# Minibinder variants against an Asticcacaulis toxin

The target is a toxin from Asticcacaulis, possibly a single domain of it.

Target sequence: MANFTLSDEAGQDLKSIAHYTLDRFGYEQARKYRYELHETLMLLTKRPGIGAGCEQIRTQTRRFSHLSHIIYYRPLKQGILVLRILHHSQDPLGRL

Starting binder sequence: DSKKFQVIPALFFLQVLAKGNHPYANKLSKEDKKEFKKLVKEIKELLKEDTEESIEEAYKLMEKAEEILDKAKEQ

The two are predicted to dock like this:
């Protein structure tokens, strides 16, 4: 059974996303965004190759856009490691 | 497990609201805020225990907390 693992930094990114979406759009939209983000992470777990390579930033790292955010992850033997979940306006350099 | 990964992000949302600093927290009654803080504490302990049974219970508590929020919004 495929799994995803959150880095400590990705866990903090989820907290920031929770604050951002709740503050900007309210609780219902924040909850919806959380469920949709989870579904995208499950998709990446099952099909890790659908993201784009970003080896110029970090080796063995892929990226996948989900609405306003970009998921940076590394495929594993069984599933993925989620490295960061950054708003598309944020510079990934120095954060990966 | 899907239930654990649903509960972890939800806990972050609930912790923000339990602290009372967000505009949505202003819509909660005193009693709801007290119940909310209790649920957040219990969910954290259940996630730390990290058994299939404790995660199932944490998920149920998450749903209860979200029902309180849904009720508050409708008023």
């Amino acid at each position: 059974m495929a799994n995803f693992t959150l880095s400590d930094e990705a866990g903090q990114d989820l907290k920031s996303i929770a604050h951002y979406t709740l503050d900007r759009f309210g609780y219902e939209q924040a909850r919806k965004y959380r469920y949709e983000l989870h579904e995208t992470l499950m998709l990446l777990t099952k099909r890790p190759g659908i993201g784009a390579g970003c080896e110029q930033i970090r080796t063995q790292t892929r990226r996948f856009s989900h609405l306003s955010h970009i998921i940076y992850y590394r495929p594993l033997k069984q599933g993925i490691l989620v490295l960061r979940i950054l708003h598309h306006s944020q510079d990934p350099l120095g954060r990966l | 497990d899907s239930k654990k990964f649903q509960v972890i992000p939800a806990l972050f949302f609930l912790q923000v609201l339990a602290k009372g600093n967000h505009p949505y927290a202003n819509k909660l009654s005193k009693e709801d805020k007290k119940e909310f803080k209790k649920l957040v504490k219990e969910i954290k302990e259940l996630l730390k225990e990290d058994t299939e049974e404790s995660i199932e219970e944490a998920y149920k508590l998450m749903e209860k907390a979200e029902e309180i929020l849904d009720k508050a919004k409708e008023q």

All structures and binding outcomes here come from computation, not experiment.

## Lys73 to Thr

In the starting binder, the initial reference, Lys73 on helix 3 forms a salt bridge with target Glu28. Substituting Thr is expected to make little difference. The variant cannot be placed reliably, but the result suggests that this bridge is dispensable.

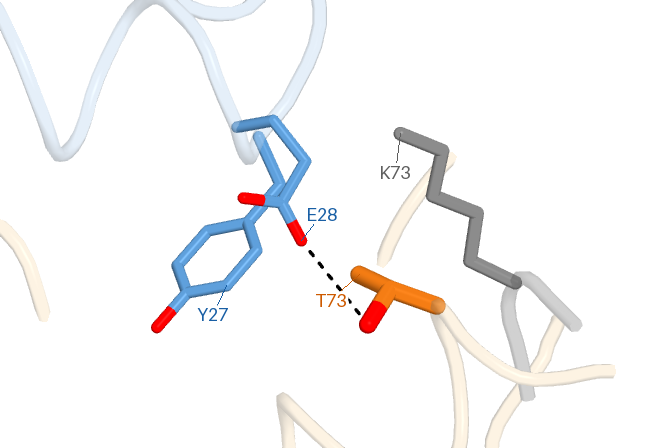
Lys73 to Thr near target Tyr27 and Glu28, with the old side chain gray, the new one orange and target residues blue. The close-ups each come from a single predicted structure, whose polar contacts are dashed; a bond that most other predictions lack is treated as absent in the text.

## Phe13 to Leu

Binder Phe13, on helix 1, lies against target Ala18, Ala30 and Arg34. Leu is predicted to be neutral. It keeps target Ala18 and shifts toward Leu22 and Tyr27, apparently trading one nonpolar contact surface for another.

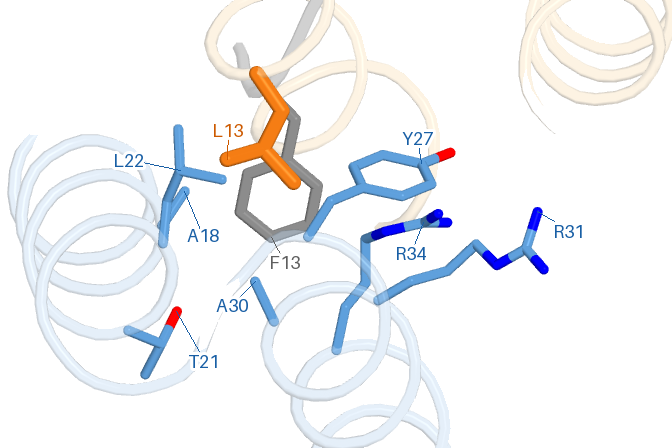
Phe13 to Leu among target Ala18, Leu22, Tyr27, Ala30 and Arg34.

## Ala10 to Met, Glu66 to Arg and Lys73 to Tyr

Binder Ala10 touches target Arg34, and Lys73 pairs with target Glu28. Binder Glu66, on helix 3, hydrogen-bonds to target Tyr27 and forms salt bridges with Arg31 and Arg34. Together the mutations are expected to hurt. No dependable pose emerges. Repulsion between the new Arg and the target arginines is plausible, though not isolated here.

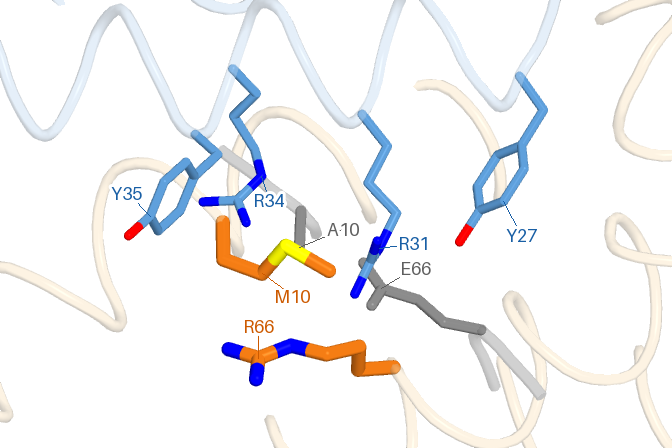
Glu66 to Arg and Ala10 to Met near target Tyr27, Arg31 and Arg34.

## Glu66 to Asn

Here only Glu66, the partner of target Tyr27, Arg31 and Arg34, changes. The prediction is that Asn hurts. Its placement is uncertain, but a shorter, neutral side chain cannot form salt bridges, which probably explains the loss.

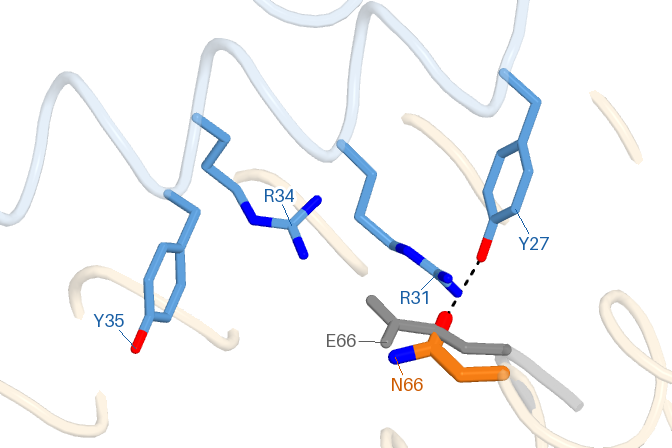
Glu66 to Asn beside target Tyr27, Arg31 and Arg34.

## Tyr24 to Ile, Glu66 to Ile and Asp70 to Glu

Binder loop residue Tyr24 rests against target Tyr27, while Glu66 and Asp70 both pair with target Arg31. Asp70 also lies near the like-charged target Glu28. This combination is expected to hurt, and its binding geometry is unresolved. Losing the charge at position 66 may again contribute.

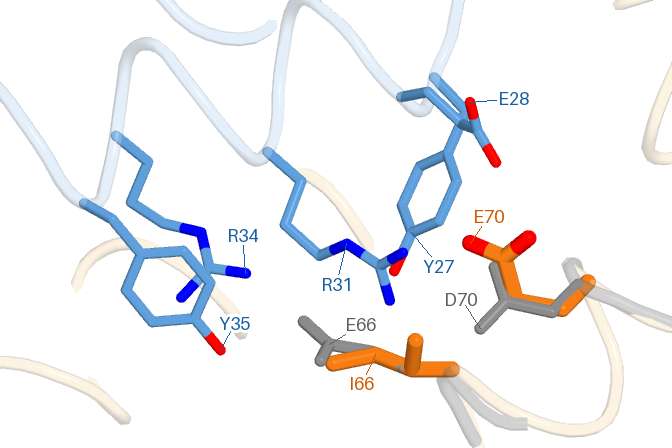
Glu66 to Ile and Asp70 to Glu, laid onto the reference pose, near target Glu28, Arg31 and Arg34.

## Phe13 to Met

Met replaces the binder ring that meets target Ala18, Ala30 and Arg34. Predicted binding stays about level. Met reaches target Ala18, Leu22, Tyr27 and Ala30, so the site seems to accept differently shaped hydrophobic groups.

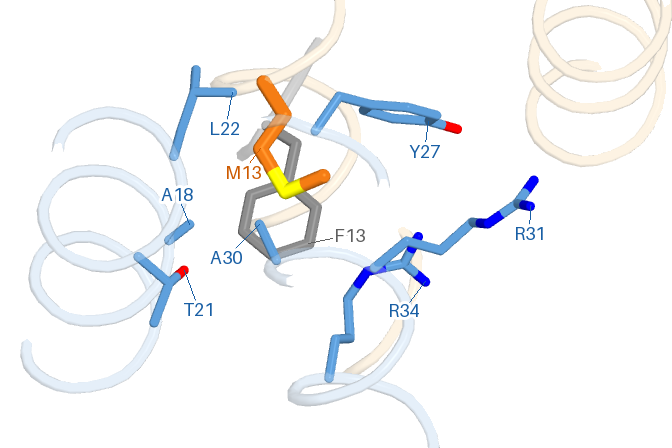
Phe13 to Met among target Ala18, Leu22, Tyr27 and Ala30.

## Pro9 to Leu and Leu17 to Met

On binder helix 1, Pro9 touches target Arg34 and Leu17 touches target Leu22. The pair is expected to help, and the variant becomes the reference. Both contacts persist, while Leu9 adds target Phe4 and His38 and Met17 adds target Tyr27. Broader packing or a steadier helix without proline could be responsible, but neither mutation is tested alone.

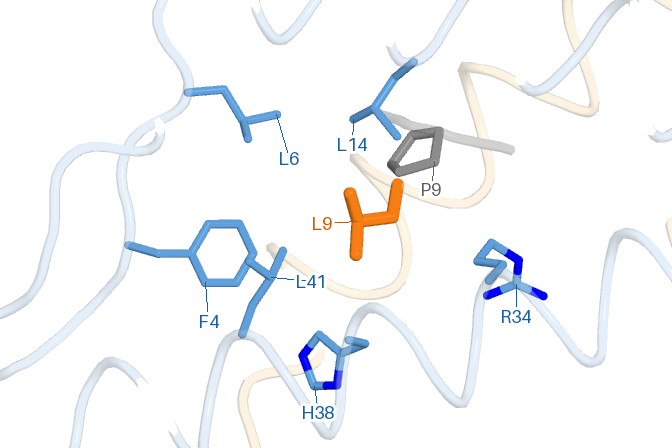
Pro9 to Leu near target Phe4, Arg34 and His38.

## Phe5 to Met, Phe12 to Leu and Phe13 to Met

Binder Phe5 contacts target Asn3 and Phe4. Phe12 covers target Leu6, Gly11, Leu14 and Lys15, and Phe13 sits as before. Replacing these rings is expected neither to help nor to hurt. Met13 preserves the contacts of Phe13, whereas Met5 and Leu12 touch less. New contacts elsewhere, including binder Val16 with target Lys15, may compensate.

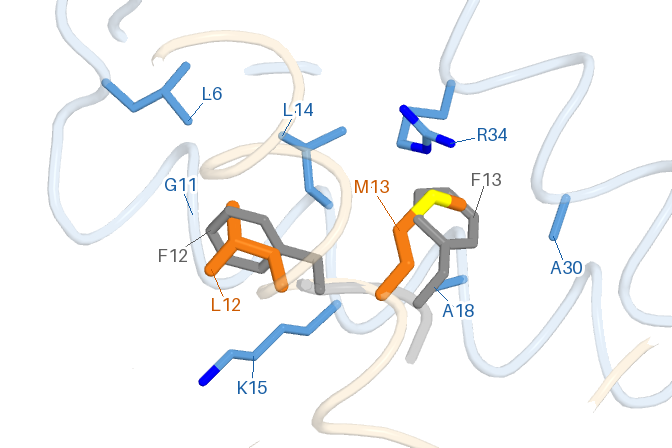
Phe13 to Met and Phe12 to Leu near target Leu14, Lys15, Ala18 and Ala30.

## Leu9 to Tyr and Glu66 to Asp

Binder Leu9 lies against target Phe4, Arg34 and His38, and Glu66 engages target Tyr27, Arg31 and Arg34. The double mutation is predicted to hurt. Asp66 retains the hydrogen bond and salt bridges but no longer packs against target Tyr27. Tyr9 leaves target Phe4 and His38 for Leu14, Ala18 and Leu37. Either the bulkier ring or the shorter acid could be the cause.

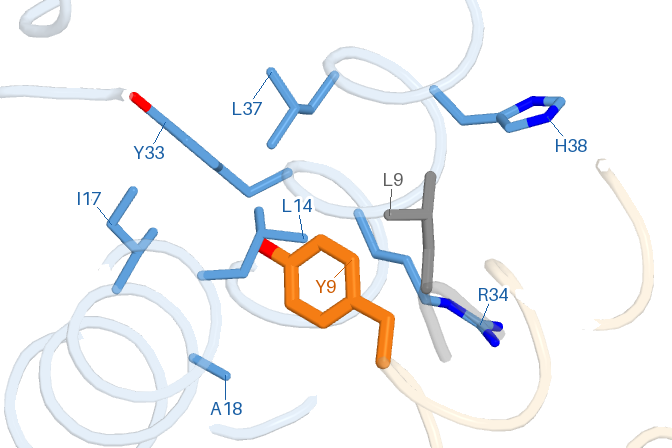
Leu9 to Tyr among target Leu14, Ala18, Arg34 and Leu37.

## Phe13 to Tyr

This mutation adds a hydroxyl to the binder ring facing target Ala18, Ala30 and Arg34. It is expected to help greatly and is carried into the reference. Tyr13 contacts target Leu22, Tyr27, Ala30 and Arg31 and hydrogen-bonds to Arg34, while binder Ser2 gains a hydrogen bond to target His38. These bonds and the rearranged packing probably account for the gain.

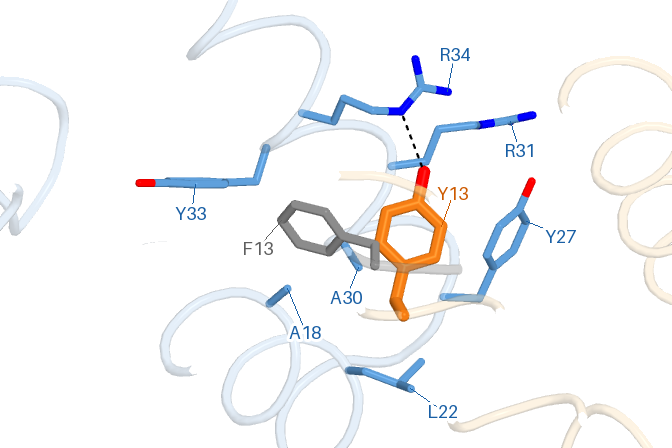
Phe13 to Tyr among target Leu22, Tyr27, Ala30, Arg31 and Arg34.

## Phe12 to Leu and Tyr13 to Phe

Binder Phe12 now meets target Leu14, Lys15 and Ala18, with a backbone hydrogen bond to His19, and Tyr13 bonds to target Arg34. Changing both is expected to hurt badly. Those hydrogen bonds disappear, as does the one from binder Ser2, and Leu12 keeps only target Leu14 and Lys15. Undoing the Tyr13 arrangement likely contributes.

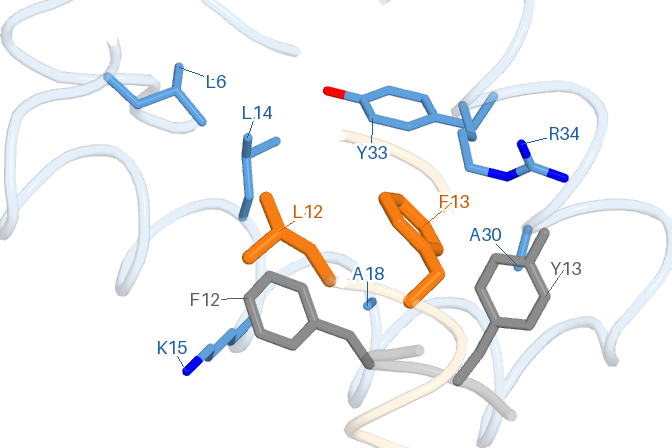
Tyr13 to Phe and Phe12 to Leu near target Leu14, Lys15, Ala18 and Arg34.

## Phe12 to Leu

With Tyr13 retained, only the binder ring against target Leu14, Lys15 and Ala18 is replaced. This too is predicted to hurt substantially. Leu12 keeps the same partners, so its own contacts do not explain the drop. Binder Phe5 loses target Leu14 and Leu37, hinting at an indirect effect.

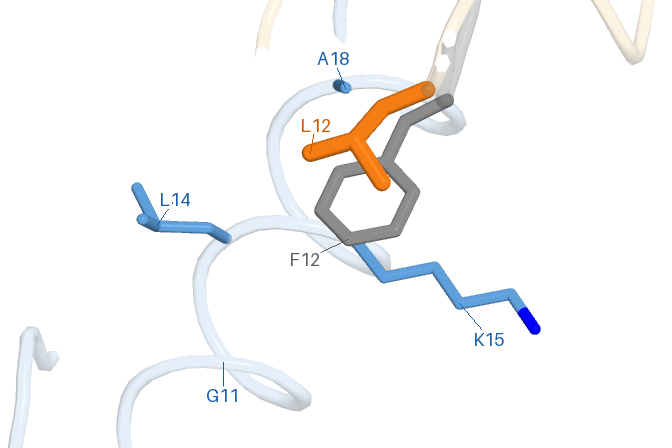
Phe12 to Leu beside target Leu14, Lys15 and Ala18.

## Ser2 to Ile and Met17 to Trp

Near the binder's N-terminus, Ser2 hydrogen-bonds to target His38, while Met17 lies against target Leu22 and Tyr27. The mutations are expected to hurt severely. The complex has no trustworthy model, so both the lost hydroxyl and crowding by Trp remain possible causes.

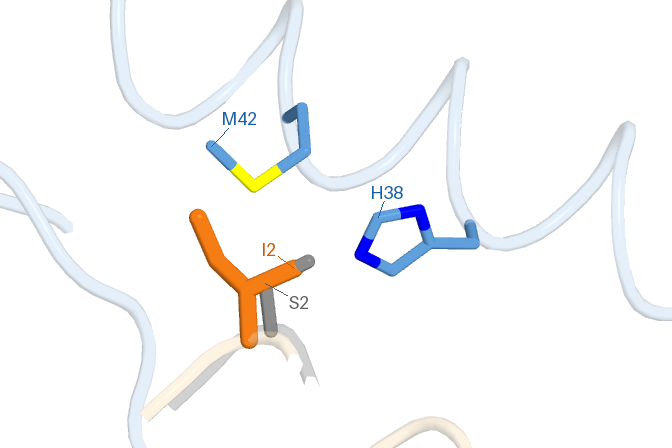
Ser2 to Ile near target His38 and Met42.

## Asp70 to Glu

Binder Asp70 forms a salt bridge with target Arg31. Lengthening it is expected to hurt. Glu70 loses that bridge and approaches target Glu28, where repulsion probably adds a cost, although binder Glu66 picks up target Arg31.

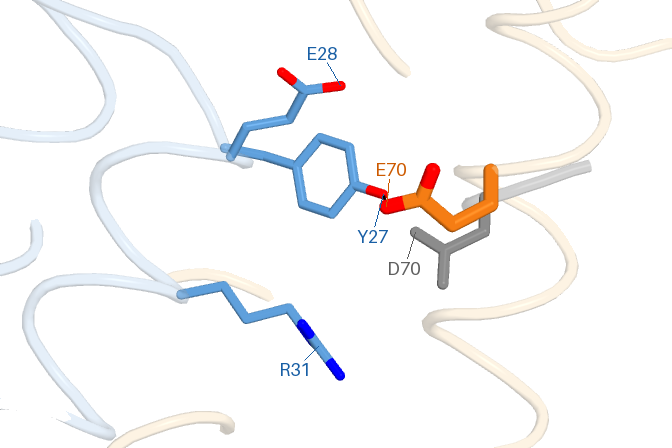
Asp70 to Glu near target Glu28 and Arg31.

## Phe12 to Leu, Tyr13 to Phe and His22 to Phe

Binder Phe12 contacts target Leu14, Lys15 and Ala18, Tyr13 bonds to target Arg34, and binder loop residue His22 touches target Leu22. The set is expected to help, giving a new reference. Leu12 retains target Leu14 and Lys15, and Phe13 returns to target Ala18, Ala30 and Arg34.

The same mutations without Phe22 are predicted to hurt badly, so Phe22 makes the difference in this background. It has no persistent target contact to explain this, and may instead stabilize the binder's loop.

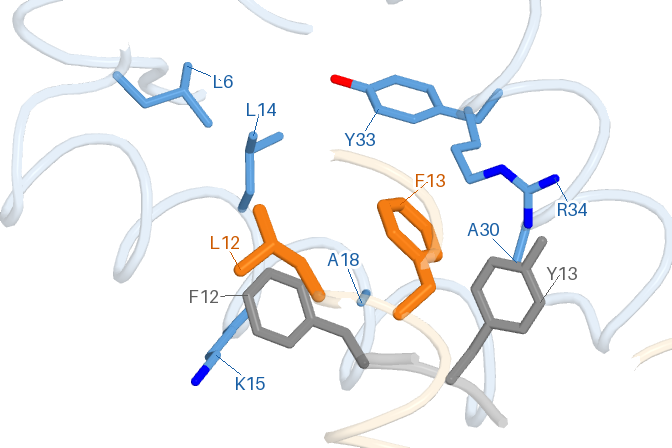
Tyr13 to Phe and Phe12 to Leu near target Leu14, Lys15, Ala30 and Arg34.

## Phe5 to Gly

Binder Phe5 rests against target Asn3 and Phe4. Removing its side chain is expected to help, and the reference now takes Gly5. Gly only grazes target Asn3, Phe4 and His38. Contacts do not explain the gain, though losing the ring may let helix 1 settle more closely.

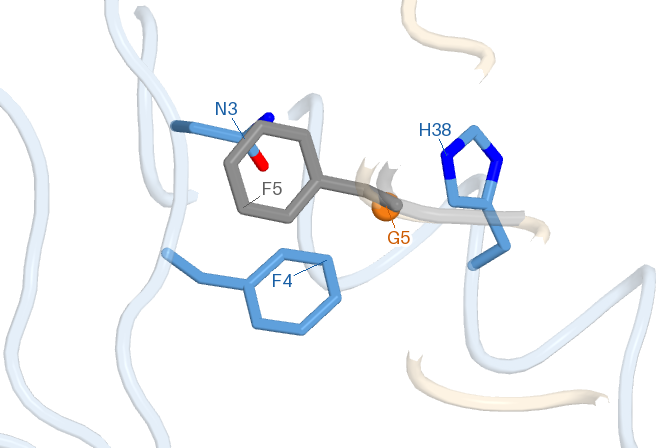
Phe5 to Gly near target Asn3, Phe4 and His38.

## Leu12 to Phe

Binder Leu12 touches target Leu14 and Lys15. Restoring Phe is expected to hurt considerably. The ring adds target Leu6 and Gly11, but hydrogen bonds from binder Gln15 to target Lys15 and binder Asn21 to target His19 vanish. It may displace the helix in this background, although it is favored alongside Tyr13.

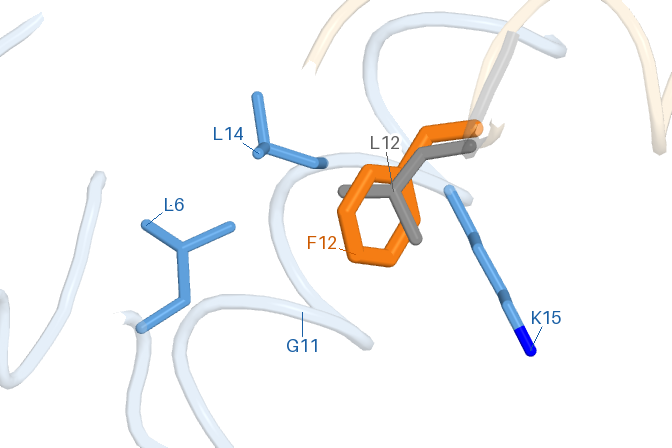
Leu12 to Phe among target Leu6, Gly11, Leu14 and Lys15.

## Final design and target preferences

The best design is the Gly5 reference, which also carries Leu9, Leu12, Met17 and Phe22. Its modelled interface is confident, and it is predicted to bind far better than the starting binder.

Final binder sequence: DSKKGQVILALLFLQVMAKGNFPYANKLSKEDKKEFKKLVKEIKELLKEDTEESIEEAYKLMEKAEEILDKAKEQ

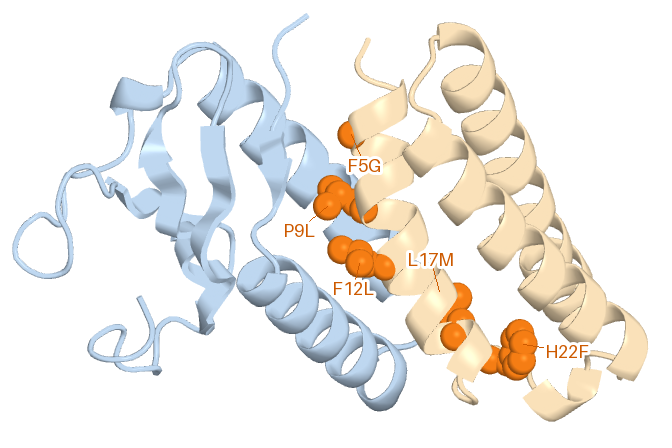
The final complex, with the target pale blue, the binder pale orange and side chains differing from the start as orange spheres.

The predictions favor a largely hydrophobic face on binder helix 1. Leu9 lies against target Phe4, Leu37, His38 and Leu41, Phe13 covers target Ala18, Ala30 and Arg34, and Met17 meets target Leu22 and Tyr27. Binder Gln15 and Asn21 add hydrogen bonds to target Lys15 and His19.

Positions 12 and 13 are best chosen in context. Phe12 suits Tyr13, whereas Leu12 is favored with Gly5, Phe13 and Phe22. Position 13 also tolerates Leu or Met in the earlier designs.

On helix 3, the predictions favor Glu66 and Asp70 opposite target Arg34 and Arg31, while Lys73 appears less important. They argue against removing the charge at position 66, extending Asp70 toward target Glu28, or restoring rings at positions 5 and 12 of the final design. The pairs Tyr9 with Asp66 and Ile2 with Trp17 are also disfavored.